# Shaping a nanobody against a DprA winged helix domain

The target is a DprA winged helix domain-containing protein from an unclassified Boseongicola, and the sequence may cover just one domain. The site is a largely helical surface with adjoining loops.

Target sequence: MDALDALEIATAYLRAAAPEFTVKDFSMNTGLNLDLATVTLDALASIGALEAGVGKGWDRSYVIKNRPSQRHGSF

Starting nanobody (VHH, 113 residues): QVQLQESGGGLVQPGGSLRLSCAASGTDLILTSMGWYRQAPGKERELVASIFLYGGATYAESVEGRFTISRDNVKNTLYLQMNSLKPEDTAMYYCRDYTRGSWGQGTQVTVSS

All structures and binding changes here come from a computer model, and none is measured. Numbering runs sequentially along each chain, without an antibody scheme. Substitutions are always in the binder, and each candidate is built on and compared with the incumbent, the best design so far.

## 1. What do F52W, T58S and R96F do to the starting design?

The prediction is essentially unchanged, so the start remains the incumbent. In CDR2, W52 covers target A12, Y13 and N29 as phenylalanine does, and S58 still meets target R15 and A16. In CDR3, F96 trades a salt bridge with target D5 for contact with target L4. The pose moves, and new contacts from framework Y37 and R45 may offset the losses.

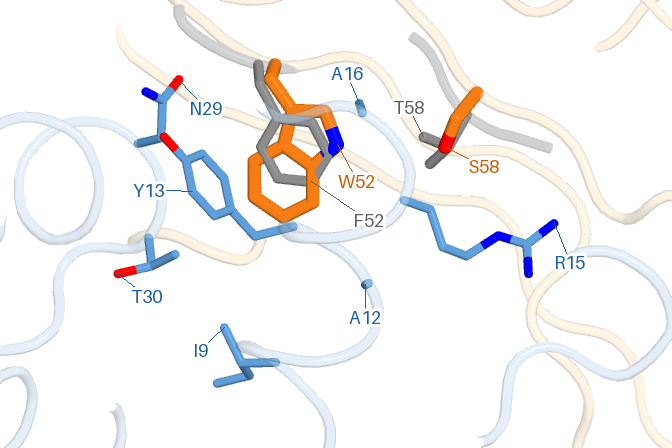
F52W and T58S near target A12, Y13, R15 and A16, with old side chains gray, new ones orange and target residues blue. In every panel, a dashed line is a polar contact in that particular model; the text follows the consensus of the predictions, so the two can differ.

## 2. How do F52V and L53H fare?

They rank far worse, and the model cannot place the binder reliably. In the incumbent, F52 lies against target A12, Y13 and N29, and L53 against target M28 and N29. Valine probably underfills the ring's space, while histidine makes the neighbouring contact more polar.

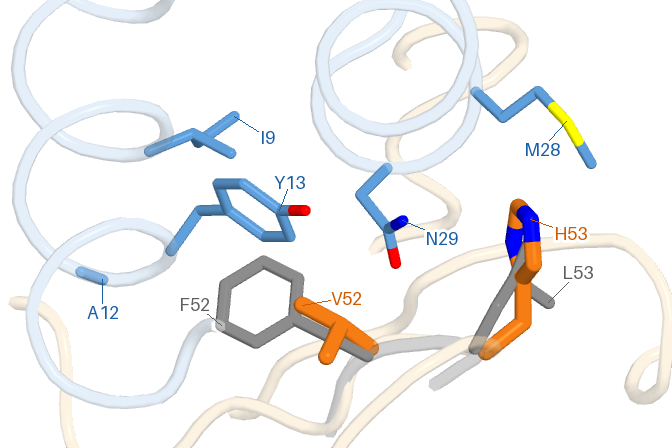
F52V and L53H overlaid on the incumbent's pose, near target Y13, M28 and N29.

## 3. What about S33D, F52I, Y54L and T58S?

This candidate is predicted to bind much worse, with no dependable pose. It again removes the ring at 52 and puts a charge on CDR1 position 33, whose serine hydrogen-bonds to target N29. These are likelier causes than T58S, tolerated earlier, or the loss of Y54, which has no stable contact.

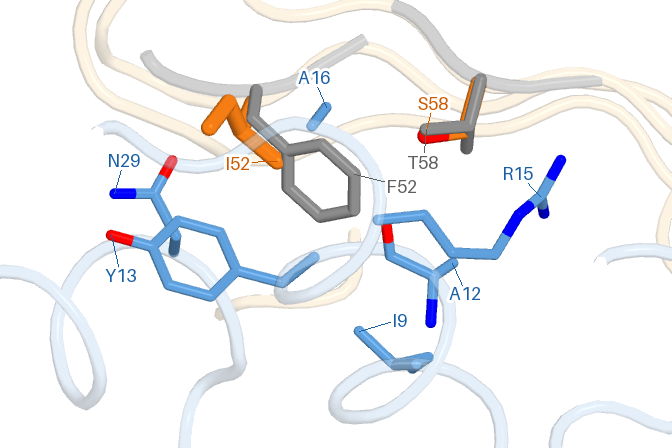
F52I and T58S overlaid on the incumbent's pose, near target A12, Y13 and R15.

## 4. Where do Y54D and G56L lead?

The modelled interface improves, and this candidate becomes the incumbent. Unlike the tyrosine, D54 engages the target, hydrogen-bonding to Y13 and touching N29. G56 only grazes target A16, whereas L56 lays a hydrophobic side chain across target Y13, A16 and A17.

The pose shifts, bringing binder F52 onto target I9 and away from A12. Both CDR2 substitutions plausibly put unused surface to work, though their shares cannot be separated.

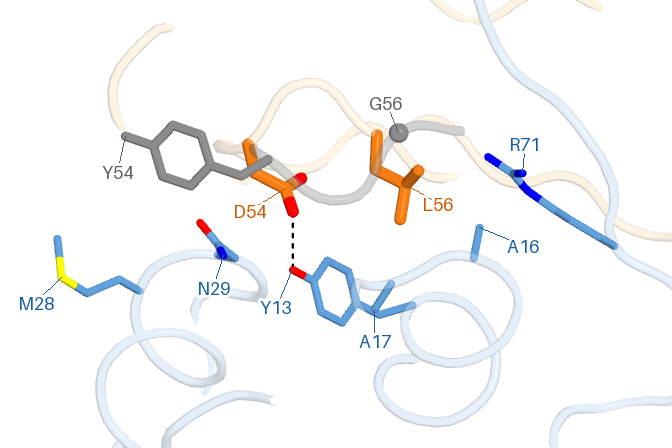
G56L and Y54D near target Y13, A16, A17 and N29.

## 5. What happens with F52L and R96P?

They come out far behind in the prediction, and the docking becomes uncertain. Leucine lacks the flat face that F52 presents to target I9, Y13, N29 and T30. Proline cannot reproduce R96's salt bridge with target D5 and may distort the base of CDR3.

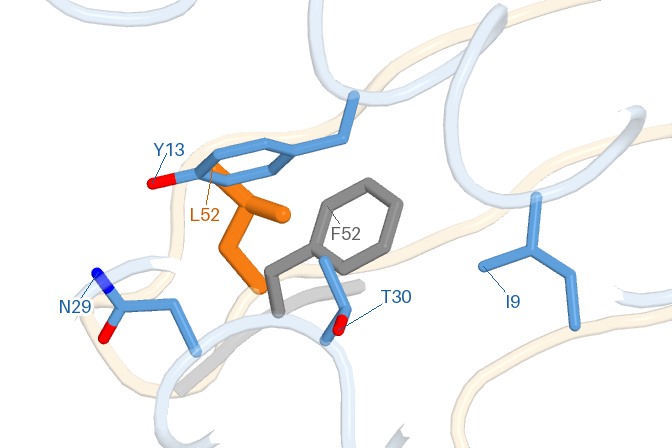
F52L overlaid on the incumbent's pose, near target I9, Y13, N29 and T30.

## 6. What follows from S33K, L53K and R96K?

The trio is expected to hurt greatly, and no trustworthy pose emerges. Binder S33 and L53 both hydrogen-bond to the backbone of target N29, a close approach that may leave little room for long, charged lysines. K96 keeps its positive charge but may not match arginine's geometry at target D5.

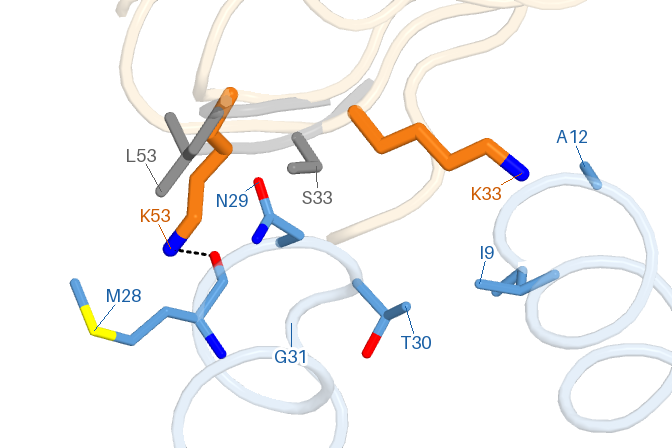
L53K and S33K near target M28, N29 and T30.

## 7. How do T58V, T99R and G101D compare?

This candidate ranks better and takes over as incumbent. In CDR3, G101 hardly reaches target M1, while D101 rests against it and hydrogen-bonds to its backbone. V58 keeps threonine's contact with target A12, now with a wholly nonpolar side chain, and R99 only brushes target G31, as threonine does. The new hydrogen bond is the most visible explanation, but it is not tested alone.

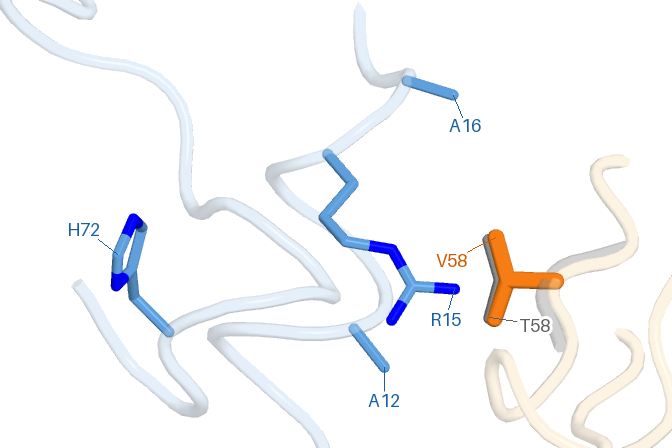
T58V near target A12, R15 and A16.

## 8. What is the effect of F52R, L56V, R96D and D101S?

The modelled interface deteriorates sharply, leaving no credible pose. Arginine brings charge to the partly hydrophobic patch under F52, and valine shortens the side chain covering target Y13, A16 and A17. D96 would probably repel target D5, while S101 may lose the bond to target M1.

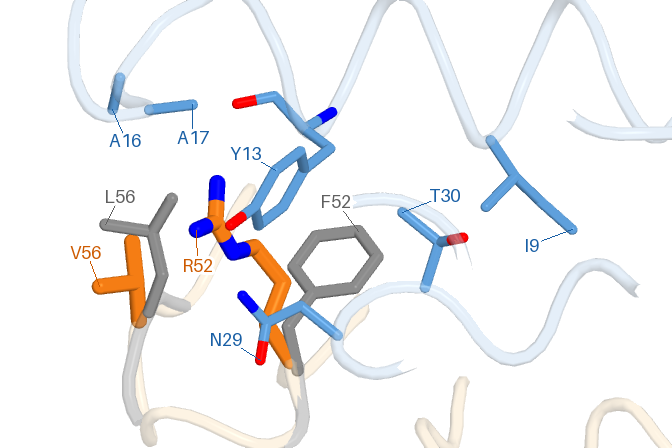
F52R and L56V overlaid on the incumbent's pose, near target I9, Y13 and A16.

## 9. How does the model treat L56K, Y59W, Y98W and D101F?

It ranks them far worse and settles on no clear arrangement. K56 puts a charge on a hydrophobic contact, and F101's side chain cannot hydrogen-bond to target M1. W98 may crowd target M1 and I9. Binder Y59 bonds to target R15 and Q70 through backbone interactions, so tryptophan's effect there is harder to read.

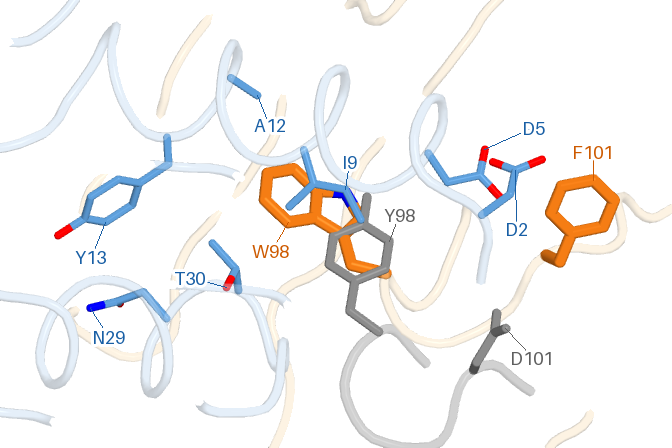
Y98W and D101F, with target D2, D5 and I9 among the residues drawn.

## 10. What do L56F and Y98H bring?

The pair is predicted to bind much worse. Of leucine's partners, target Y13, A16 and A17, F56 retains only A16. Binder D54 loses its hydrogen bond to target Y13, S33 its bond to target N29, and F52 its contact with target I9. H98 still meets target M1 and I9, so a poorly fitting ring at 56 is the more apparent cause, though histidine's polarity may contribute.

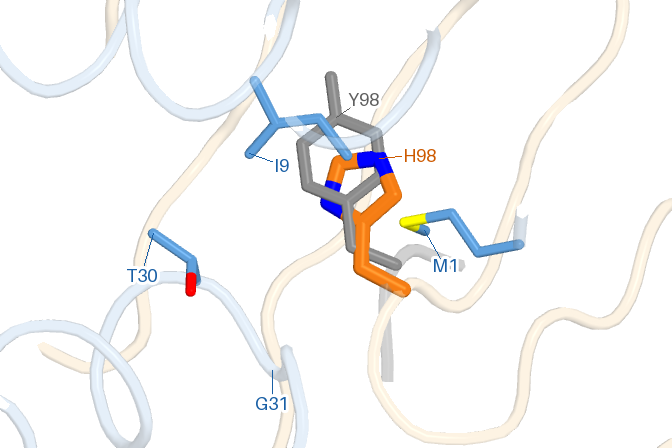
Y98H near target M1, I9 and T30.

## 11. Where do R96H and D101E stand?

They fall far behind in the prediction. E101 preserves aspartate's contacts with target M1, but H96 loses both M1 and the salt bridge with target D5. Binder Y98 also lets go of M1. The lost bridge probably matters here; candidate 1 manages without it, but in a shifted pose with new framework contacts.

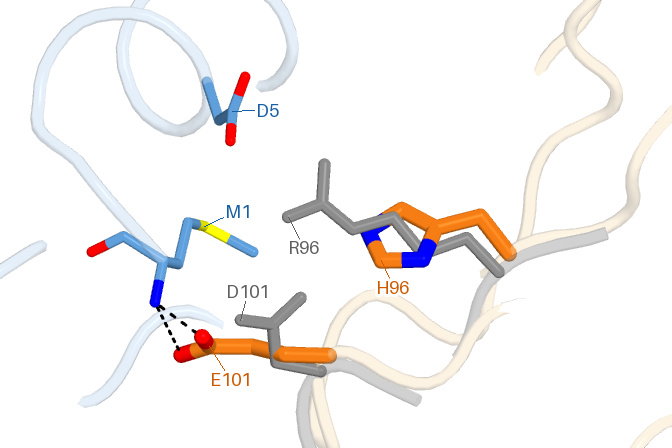
R96H and D101E near target M1 and D5.

## 12. What comes of S33K, F52L and Y98H?

These are expected to hurt severely, and the binder's placement is unresolved. Lysine replaces the small serine beside target N29 and T30, while both residues touching target I9 from positions 52 and 98 lose their six-membered rings. Each substitution has appeared in another poorly ranked candidate, but never alone.

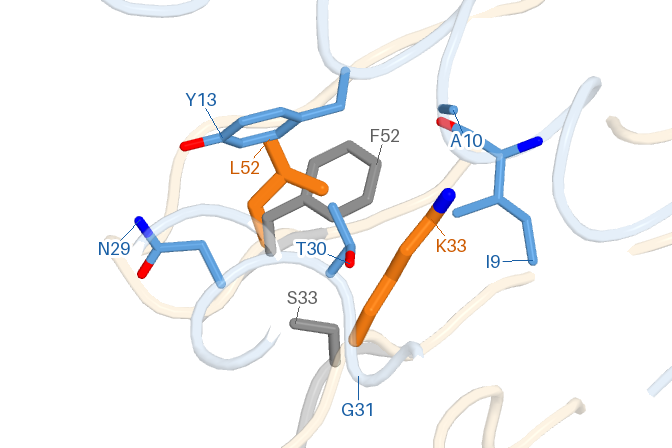
F52L and S33K overlaid on the incumbent's pose, near target I9, N29 and T30.

## 13. How do F52Q, D54G, Y59N and Y98E perform?

The candidate ranks far worse, without a convincing pose. Q52 and E98 replace the aromatic cover of target I9 with polar groups, and glycine removes the side chain that engages target Y13 from 54. Those losses could suffice, whatever N59 does.

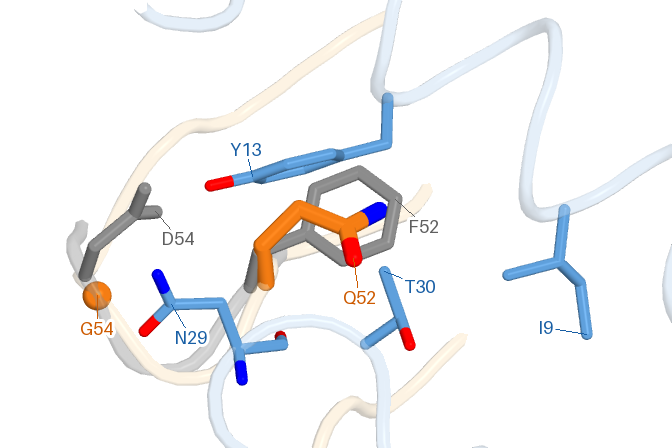
F52Q and D54G overlaid on the incumbent's pose, near target I9, Y13 and N29.

## 14. What do L53M, Y98F and R99Q change?

They come out about level in the prediction, so the incumbent stays. M53 keeps the bond to target N29, which runs between backbones, and Q99 skims target G31 as arginine does. F98 holds target I9 but releases M1. Gains elsewhere may balance this: framework L47 engages target E8 and I9, and F52 regains target A12.

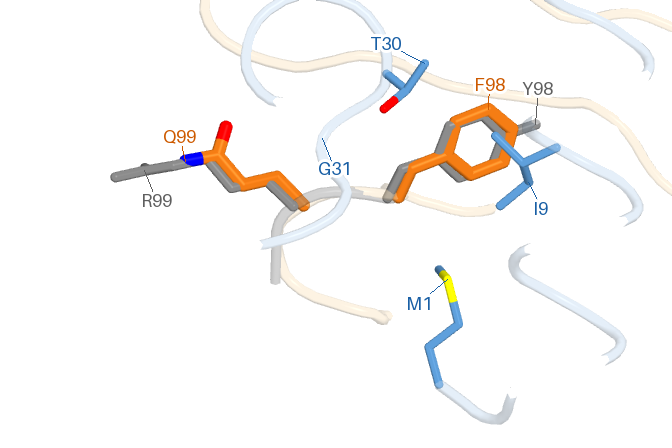
Y98F and R99Q near target M1, I9 and G31.

## 15. What results from L29A, I30N, T32D and Y98F?

This candidate is predicted to bind better and becomes the incumbent. Binder positions 29, 30 and 32, in CDR1, have no lasting target contact before or after. F98 keeps target I9 and drops M1, with the same L47 and F52 gains as in candidate 14. Since that candidate only draws level, these contacts do not explain the improvement. CDR1 may act indirectly, or L53M and R99Q may have masked a benefit of Y98F.

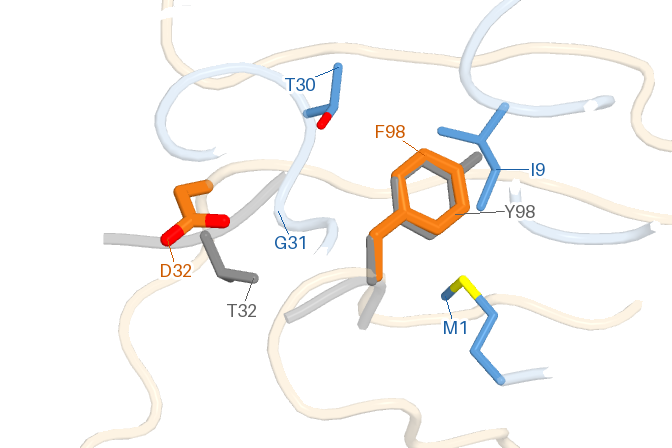
Y98F and T32D, with target M1, I9, T30 and G31 drawn.

## 16. What about F52H, Y59N and F98L?

The modelled interface deteriorates badly, and no pose is well supported. Histidine is smaller and more polar than F52, which now spans target I9, A12, Y13, N29 and T30. L98 offers target I9 no ring, and N59 might unsettle the backbone bond to target R15.

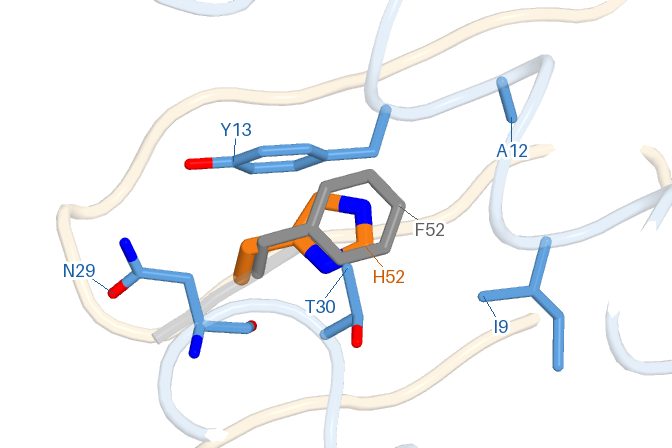
F52H overlaid on the incumbent's pose, near target I9, A12 and Y13.

## 17. How do F52R and V58A fare?

They rank far worse, and the model finds no secure docking. Arginine again replaces the central ring with a flexible, charged chain, while alanine trims the contact with target A12. F52R is the likelier culprit, since a small serine at 58 is tolerated in candidate 1.

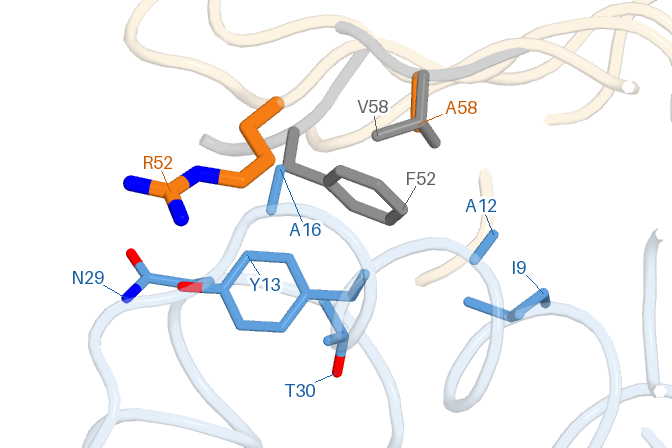
F52R and V58A overlaid on the incumbent's pose, near target I9, A12 and Y13.

## The resulting design

Candidate 15 is the overall best, ranking far better than the start with a confidently predicted interface. It carries L29A, I30N, T32D, Y54D, G56L, T58V, Y98F, T99R and G101D.

Final sequence: QVQLQESGGGLVQPGGSLRLSCAASGTDANLDSMGWYRQAPGKERELVASIFLDGLAVYAESVEGRFTISRDNVKNTLYLQMNSLKPEDTAMYYCRDFRRDSWGQGTQVTVSS

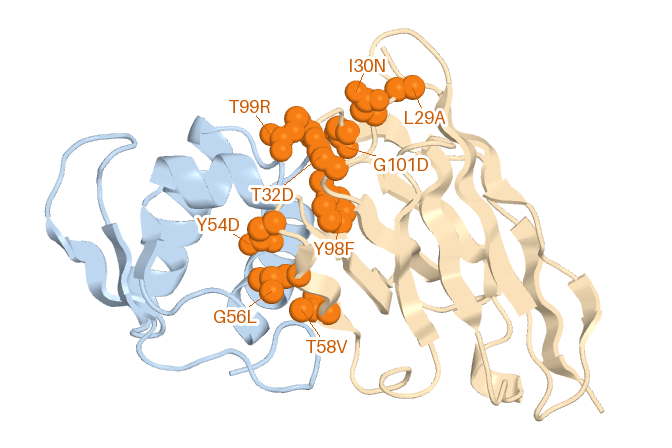
The final complex, with the target pale blue, the binder pale orange and side chains that differ from the start as orange spheres.

## What this target wants

The predictions favor a large, hydrophobic aromatic residue at binder position 52, amid target I9, A12, Y13, N29 and T30. Around it, they favor a small serine at 33, leucine or methionine at 53, aspartate at 54 for target Y13, leucine at 56 for target Y13 and A16, and valine at 58 for target A12.

In CDR3, they favor arginine at 96 opposite target D5, phenylalanine or tyrosine at 98 against target I9, and aspartate at 101 for the backbone of target M1. In the final model, R99 also bonds to the backbone of target M28, and framework E61 and E64 form salt bridges with target R71 and R15, respectively.

The predictions disfavor aliphatic or polar replacements at 52, charge at 33, lysine or phenylalanine at 56, and giving up R96 without compensating contacts. Because every candidate combines substitutions, these preferences are inferred from patterns across them.